A binder to this site on the ribosome silencing factor of Acholeplasma has to satisfy two kinds of chemistry at once: exposed aromatic rings that need covering, and nearby charged groups that are costly to bury without a partner. Here, nanobody variants were compared one at a time with the best design so far, the incumbent. All structures and binding effects below were predicted by computation, and none was measured.

Target: MQLLQQTIEILEKINAQDITVYEFLEKSPFYDYFVVATVNERASQSAVGYFNETLKSSIKQVEGKGQTGWLLIDLGDIVVHLFGEKDREFYGFDKRFMELKKKI

Starting nanobody: EVQLVESGGGLVQPGRSLTLSCAASGFTVDLYITGWYRQAPGKQRELVAAILRGKTEYIDSVRGRFTISRDNAKNSIYLQMNSLRPEDTALYYCARQQPNGLFYEDFLYWGQGTQVTVSS

Predicted structure:
Amino acid sequence: MQLLQQTIEILEKINAQDITVYEFLEKSPFYDYFVVATVNERASQSAVGYFNETLKSSIKQVEGKGQTGWLLIDLGDIVVHLFGEKDREFYGFDKRFMELKKKI
Amino acid sequence: EVQLVESGGGLVQPGRSLTLSCAASGFTVDLYITGWYRQAPGKQRELVAAILRGKTEYIDSVRGRFTISRDNAKNSIYLQMNSLRPEDTALYYCARQQPNGLFYEDFLYWGQGTQVTVSS
Repeated sequence: MQLLQQTIEILEKINAQDITVYEFLEKSPFYDYFVVATVNERASQSAVGYFNETLKSSIKQVEGKGQTGWLLIDLGDIVVHLFGEKDREFYGFDKRFMELKKKI
Repeated sequence: EVQLVESGGGLVQPGRSLTLSCAASGFTVDLYITGWYRQAPGKQRELVAAILRGKTEYIDSVRGRFTISRDNAKNSIYLQMNSLRPEDTALYYCARQQPNGLFYEDFLYWGQGTQVTVSS
């Protein structure tokens, strides 16, 4: 729960939009949450730096830096998925995980 | 390029054990859900076991007999198969999930497979 709150706060600092949390509970042994948000190019380029500032020890991997409109920041129990606006619709996380949406 | 190479299959008698190995390249096994699928003749490919950082999942028919594990230094995953039964006969594939994946249908990268045959 503390890691989730810190994640949301970081995403708010970079002005990510439509921050949405999907909670897996017993439906996956592998992750607790996916956190999905929409970012512009500037926010995408700065995001990893903001996560390094407060959550460096939690970061397991980062994928998609500077390449695809899909930036993945793996915090272990939480995976952060940052999309460009059209990429978010294309990859379809919100439709796929809609039954797991957590109110925040 | 993501590559997965299975080995360790063979012909064994019922009740015996085998260990399958999967050498991965192009990604770090500790960072992705990876696992084993199998396909018996005339059947669909089915999940056997999956692992991410010490957390595991098994299908019921192998739970307690099979153990999935990983070795980060060798970038490999393993399947220890004990108490083998003729029903375990199949081509066994090592697989890696795509990043948005949660379910067995989300495994996109596959090896060539290694045959396990359990018979008298």

Numbering runs sequentially along each chain, without an antibody scheme. In the starting model, CDR1 met the target strand around Gln61 and joined CDR2 against the target loop bearing Phe30 and Tyr31. CDR3 reached the target's Trp70 and the helix containing Phe93, Arg96 and Phe97.

The first variant was L31N in CDR1, where leucine lay against target Lys60 and Gln61 and made a backbone hydrogen bond to Gln61. It ranked higher and became the incumbent. Asn31 kept both interactions with Gln61, while binder Arg53 picked up Lys60. A polar side chain may simply have suited this polar surface better.

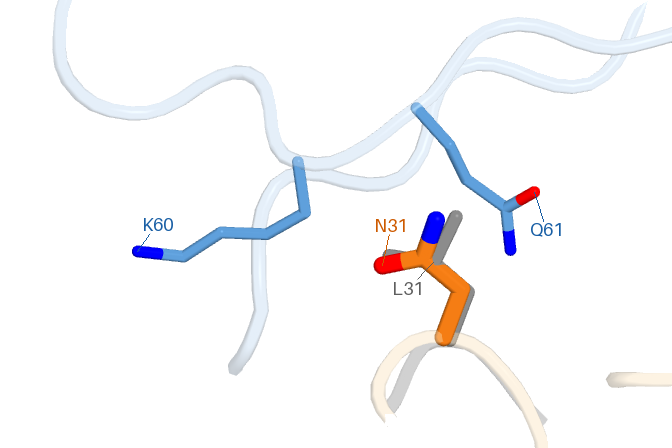
L31N beside target Lys60 and Gln61, with the old side chain gray, the new one orange and target residues blue. Only one of the repeated predictions is pictured each time, with dashes for its possible hydrogen bonds; the text follows the consensus of the predictions, so the two can differ.

Y32T replaced a CDR1 tyrosine that touched and hydrogen-bonded to target Gln61 and Glu63. The variant ranked lower. Thr32 had no lasting contact with the target, probably because it was too short to reach that strand.

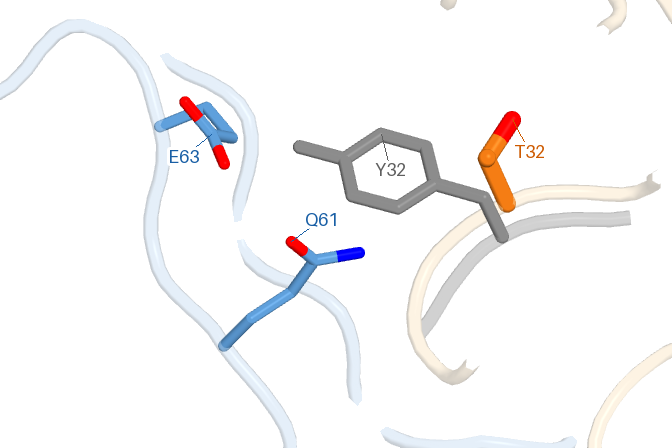
Y32T with target Gln61 and Glu63.

R53H+P99M changed a CDR2 arginine that rested on target Lys60 and formed a salt bridge with Asp74, plus a CDR3 proline touching target Leu72. This pair ranked lower than the incumbent. His53 kept Lys60 but offered Asp74 only a hydrogen bond, while Met99 spread over target Glu63, Trp70 and Leu72. Losing the charge pair may have outweighed the extra packing, though the edits were not separated.

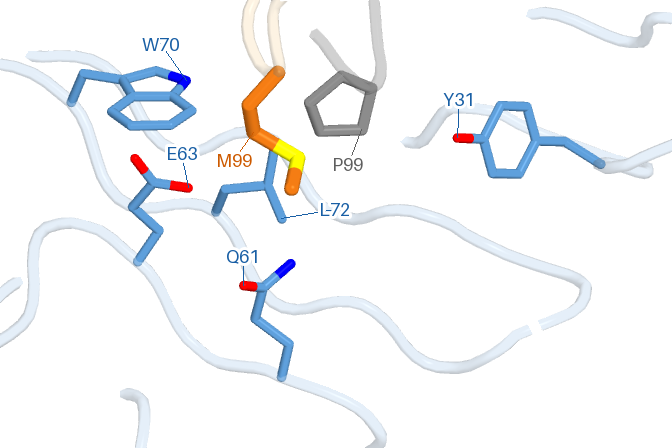
P99M near target Glu63, Trp70 and Leu72.

In I33Y+N100M, the old isoleucine sat against target Phe30 and Tyr31, and the old asparagine against target Phe93. The result ranked far lower, and no reliable binding arrangement emerged. Tyrosine may have crowded the aromatic loop, but either edit could have been responsible.

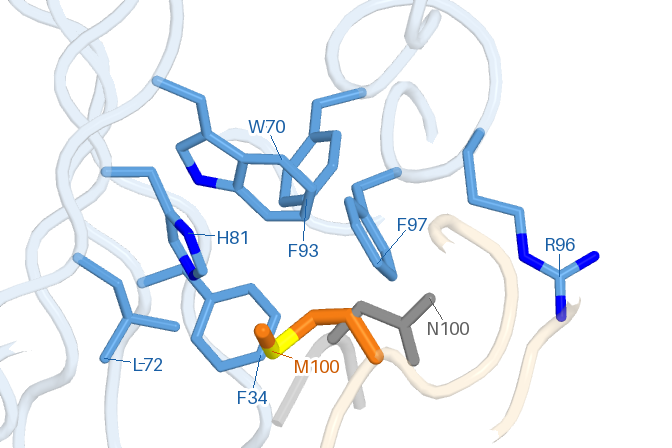
N100M among target residues including Phe93, Arg96 and Phe97.

N31E+E57L altered the binder's contacts with target Gln61 and Pro29, respectively. It ranked lower. Glu31 preserved the Gln61 interactions, Leu57 lay against target Phe30, and binder Glu105 gained a salt bridge to target Arg96. These contacts did not explain the drop.

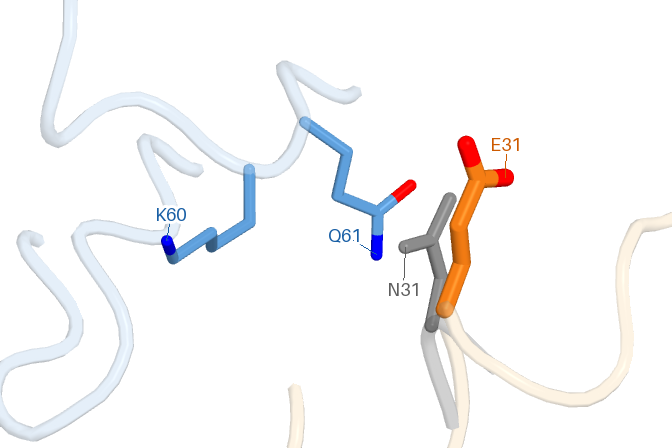
N31E beside target Lys60 and Gln61.

P99F put an aromatic ring in place of the proline touching target Leu72. The ranking was essentially unchanged, so the incumbent stayed. Phe99 reached target Trp70 as well as Leu72, suggesting room for a larger hydrophobic group but little reward for it.

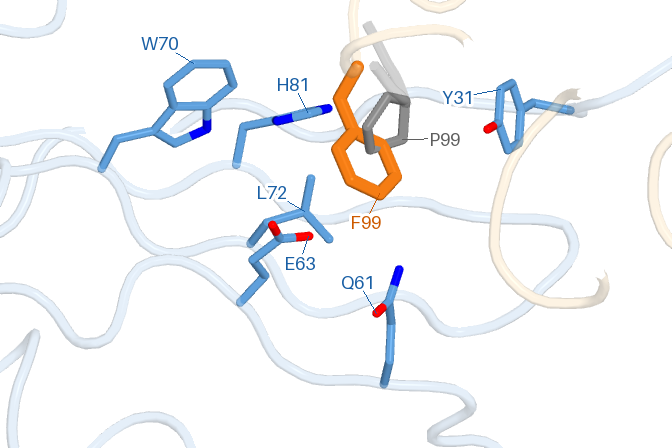
P99F near target Trp70, Leu72 and His81.

L102I rebranched a CDR3 side chain that only grazed target Phe97. This variant ranked about level with the incumbent and was not kept. Ile102 nestled among target Phe24, Ser28, Tyr31 and Phe97, but binder Tyr32 lost its hydrogen bond to target Gln61. The gain and loss may have offset each other.

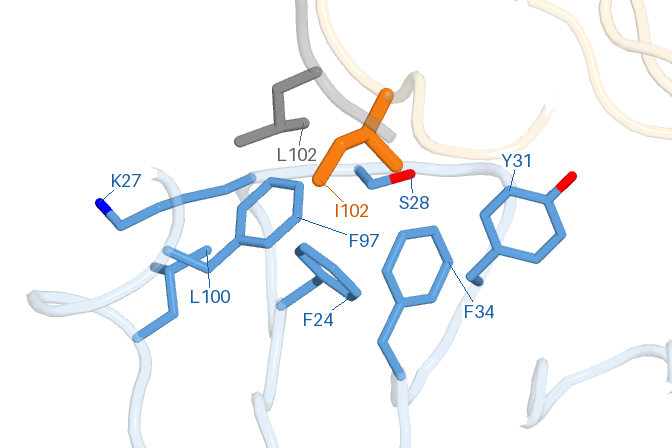
L102I with target Phe24, Ser28, Tyr31 and Phe97.

K55M edited a CDR2 lysine that lay along target Phe30 and paired with Asp77. It ranked far lower, leaving no trustworthy model of the complex. Methionine can mimic lysine's greasy stem but not its charged tip, so this single edit pointed to the salt bridge as an important anchor.

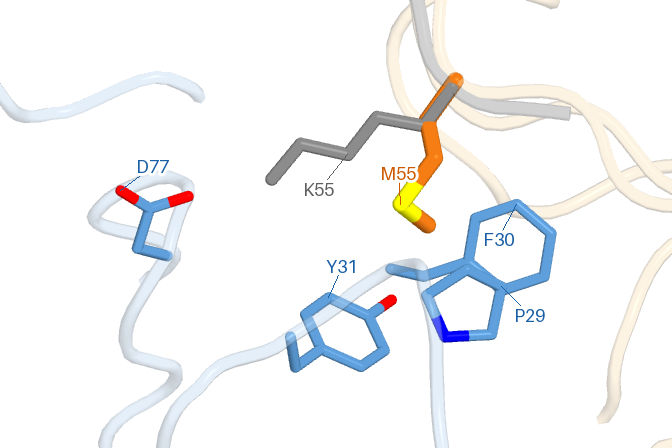
K55M overlaid on the incumbent's pose, near target Phe30 and Asp77.

N31E+Y32E+K55D placed acids at three binder positions that had engaged target Gln61, Glu63, Phe30 and Asp77. The combination ranked far lower and could not be placed on the target with confidence. Repulsion was a plausible cause, since the old pose would have set Glu32 near target Glu63 and Asp55 near target Asp77.

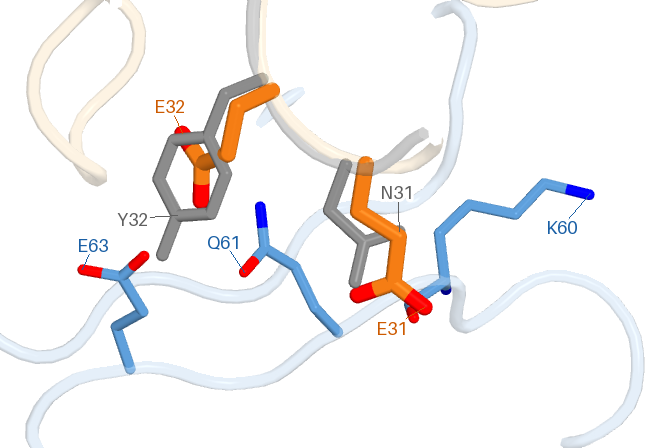
N31E+Y32E overlaid on the incumbent's pose, beside target Lys60, Gln61 and Glu63.

I33V+L52H changed two aliphatic residues that both covered target Phe30 and Tyr31. Together the edits ranked lower. Val33 and His52 still touched both rings, although binder Tyr32 lost its hydrogen bond to target Gln61. The smaller valine, the more polar histidine, or both may have made a poorer hydrophobic cover.

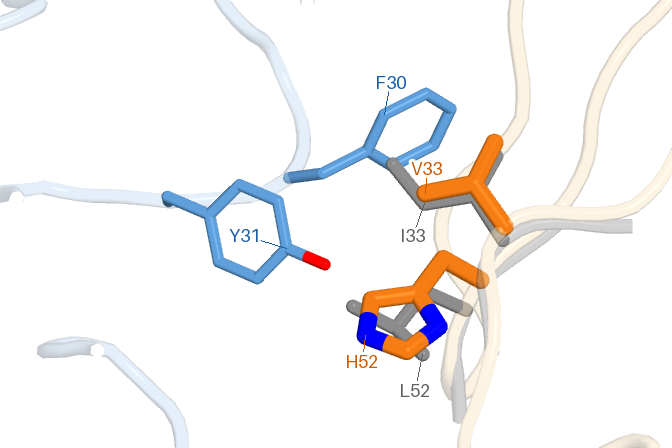
I33V+L52H against target Phe30 and Tyr31.

R53K+F103Q replaced the arginine at target Lys60 and Asp74, along with a CDR3 phenylalanine leaning on target Arg96. It ranked far lower, with no dependable pose to inspect. Keeping a positive charge at binder position 53 was not enough here, but the loss of arginine's geometry could not be distinguished from the loss of the ring.

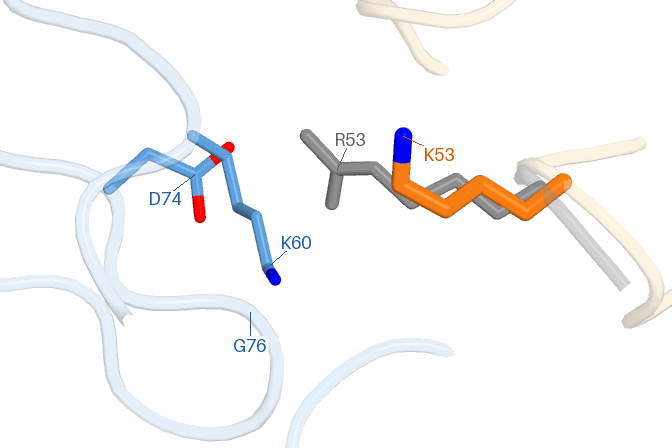
R53K with target Lys60, Asp74 and Gly76.

N31S+I33W shortened the binder residue at target Gln61 and enlarged the one at target Phe30 and Tyr31. This variant ranked far lower, and its placement was uncertain. As with the earlier tyrosine, a bulky ring at binder position 33 was a reasonable suspect, though neither was tested alone.

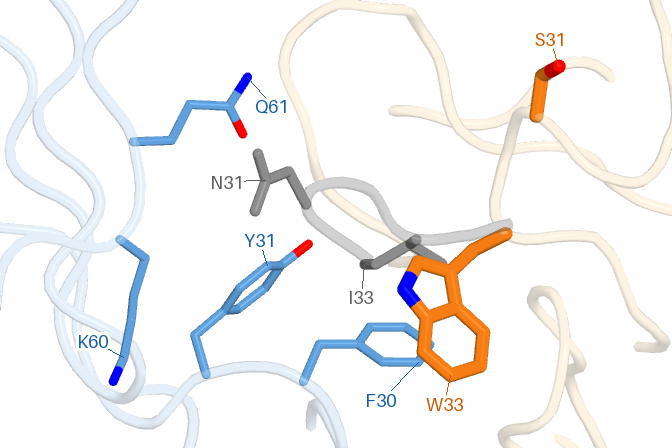
N31S+I33W near target Phe30, Tyr31, Lys60 and Gln61.

N100L exchanged the asparagine on target Phe93 for a hydrophobic residue of similar size. The incumbent ranked higher than this variant. Leu100 had left Phe93 and only brushed target Trp70 and His81, so the polar amide may have helped seat this part of CDR3.

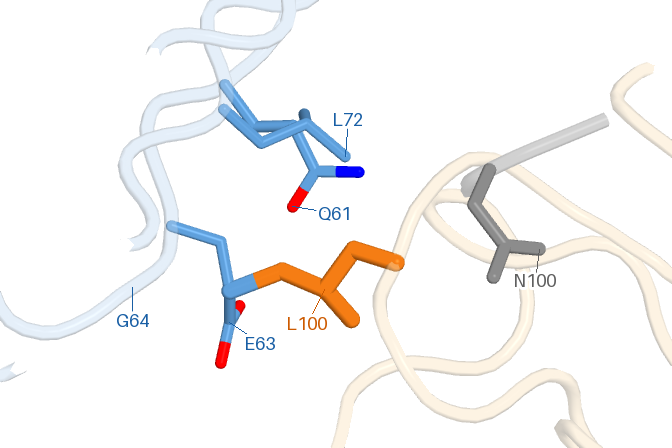
N100L with the old binder overlaid on the new pose, near target Gln61, Glu63, Gly64 and Leu72.

Y32K+T56I+L102I spanned all three CDRs. The tyrosine had hydrogen-bonded to target Gln61 and Glu63, the threonine had skimmed target Pro29 and Phe30, and the leucine had just reached target Phe97. The variant ranked higher, and all three edits were carried forward.

Lys32 formed a salt bridge with target Glu63, while Ile56 made no persistent contact. Ile102 fitted against target Phe24, Ser28, Tyr31, Phe34 and Phe97, with a backbone hydrogen bond to Ser28. New hydrogen bonds also joined binder Gln97 to target Tyr31 and binder Asn100 to target Arg96, and binder Pro99 moved from target Leu72 to Trp70. Because L102I alone had been neutral, the gain probably required at least one of its companions, perhaps through the new charge pair.

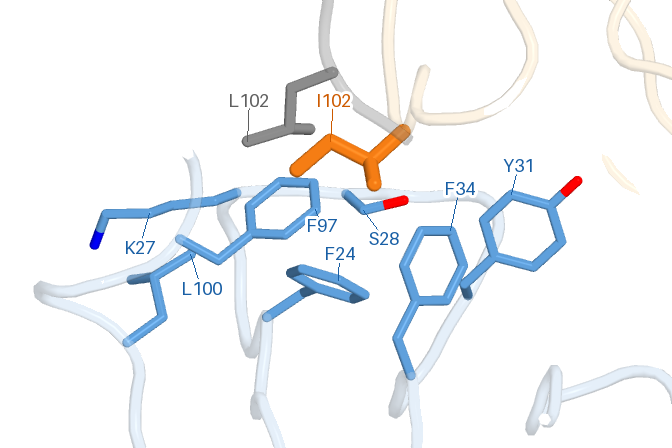
L102I among target Phe24, Ser28, Tyr31, Phe34 and Phe97.

I33L+E105K edited the isoleucine on target Phe30 and Tyr31 and a CDR3 glutamate with no stable partner. Against the new incumbent, it ranked far lower. Leu33 touched only Phe30, and Lys105 found no partner either. Binder Asn100 lost target Arg96 and Phe97, and Ile102 lost its packing against target Ser28. Altered branching at position 33 or a positive charge near Arg96 could have unsettled the fit.

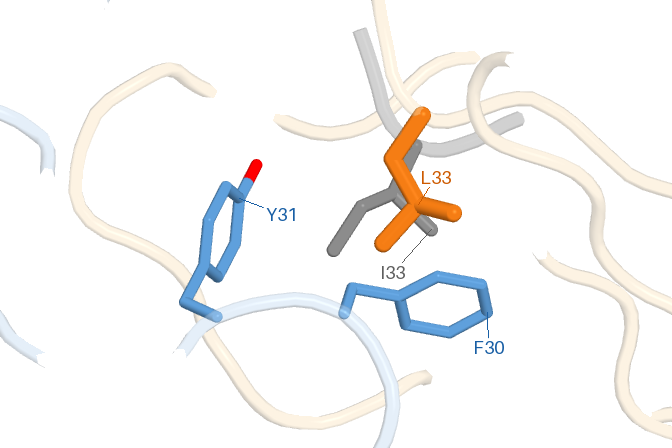
I33L beside target Phe30 and Tyr31.

N100S trimmed the asparagine that now touched target Phe93 and Phe97 and hydrogen-bonded to Arg96. That one edit ranked far lower. Ser100 retained only Phe93, binder Gln97 lost its bond to target Tyr31, and Ile102 lost packing against target Ser28 and Tyr31. Asparagine therefore seemed to support the surrounding loop as well as its own contacts.

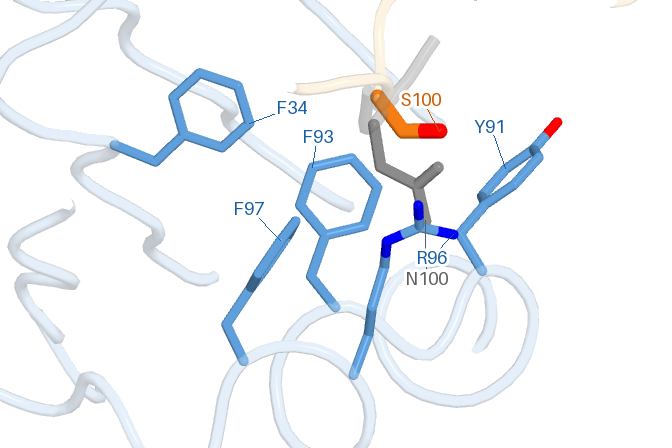
N100S near target Phe93, Arg96 and Phe97.

Q98G+E105D changed a CDR3 glutamine in glancing contact with target Arg96 and the unpartnered glutamate. The pair ranked higher and took over as the incumbent. Gly98 had no consistent contact and Asp105 only brushed Arg96, so the contacts offered little explanation. Glycine may have let the loop bend more comfortably.

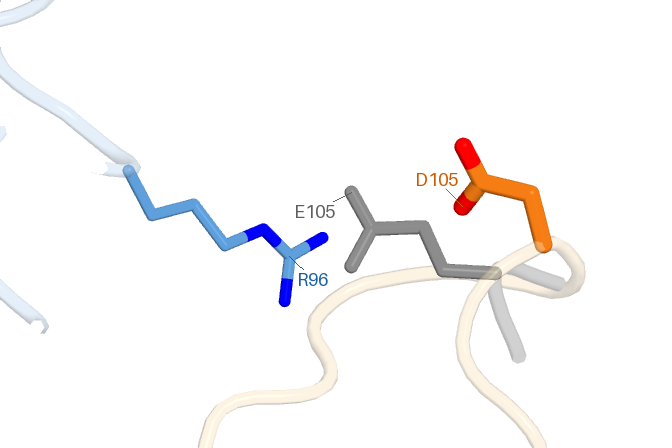
E105D beside target Arg96.

A50W+N100H+D106Y introduced three rings. The alanine had touched target Phe30, the asparagine had engaged target Phe93, Arg96 and Phe97, and the aspartate had formed a salt bridge with Arg96. The variant ranked far lower and yielded no convincing pose. Crowding at Phe30 and disrupted bonding to Arg96 were both plausible causes.

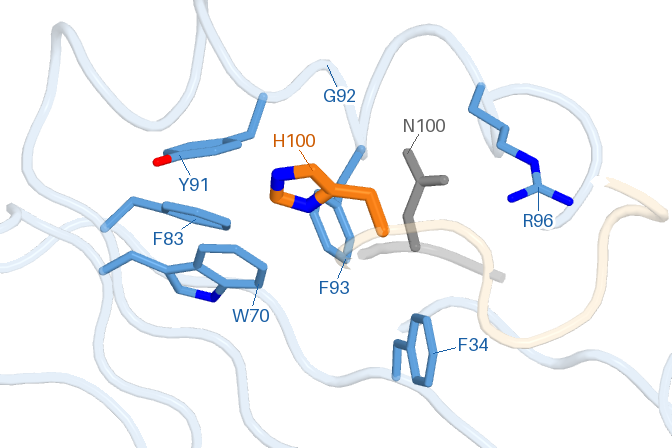
N100H overlaid on the incumbent's pose, near target Tyr91, Phe93 and Arg96.

N31G+G101Y+I102M replaced the asparagine on target Gln61, a glycine lightly touching target Tyr31, Phe34 and Arg96, and the isoleucine in the target's aromatic cluster. It ranked far lower. The binder shifted, with Gly31 making a backbone hydrogen bond to Gln61, Tyr101 meeting target Phe34, Leu72 and His81, and Met102 moving to target Tyr91, Gly92, Phe93 and Arg96. Binder Tyr104 took over part of the vacated site, while CDR2 lost contacts with target Phe30. The new CDR3 sequence probably could not adopt the previous fit.

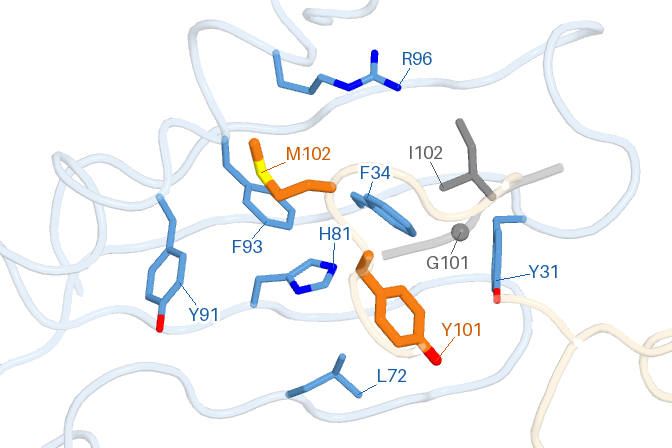
G101Y+I102M with the old binder overlaid on the new pose, near target Phe34, His81, Phe93 and Arg96.

The best design overall carried L31N+Y32K+T56I+Q98G+L102I+E105D. It ranked far higher than the start, and its interface was predicted with confidence.

Final nanobody: EVQLVESGGGLVQPGRSLTLSCAASGFTVDNKITGWYRQAPGKQRELVAAILRGKIEYIDSVRGRFTISRDNAKNSIYLQMNSLRPEDTALYYCARQGPNGIFYDDFLYWGQGTQVTVSS

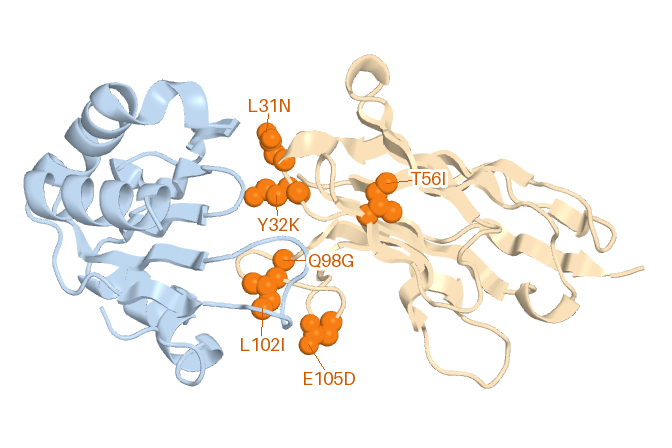
The final complex, with the target pale blue, the binder pale orange and side chains differing from the start shown as orange spheres.

For this target, the predictions favored compact hydrophobic side chains on the aromatic surfaces, flanked by complementary charges. Binder Ile33, Ala50 and Leu52 covered the target's Phe30 and Tyr31 loop, joined by Phe103 at target Pro29 and Phe30, while Ile102 occupied the cluster around target Phe24, Phe34 and Phe97. Binder Lys32, Arg53 and Lys55 paired with target Glu63, Asp74 and Asp77, respectively, and binder Asp106 with target Arg96. Single edits gave the strongest support to the charge of Lys55 and the amide of Asn100, with asparagine also preferred over leucine at binder position 31.

The predictions argued against a short side chain at binder position 32, removing the charge at 55, or replacing Asn100. Less directly, since the edits came in groups, they disfavored acids facing the target's carboxylates, departures from Ile33, and large rings at binder positions 50 and 101. Extra packing alone did not ensure better predicted binding, and the higher-ranking variants were ones that left the aromatic cover and existing salt bridges in place.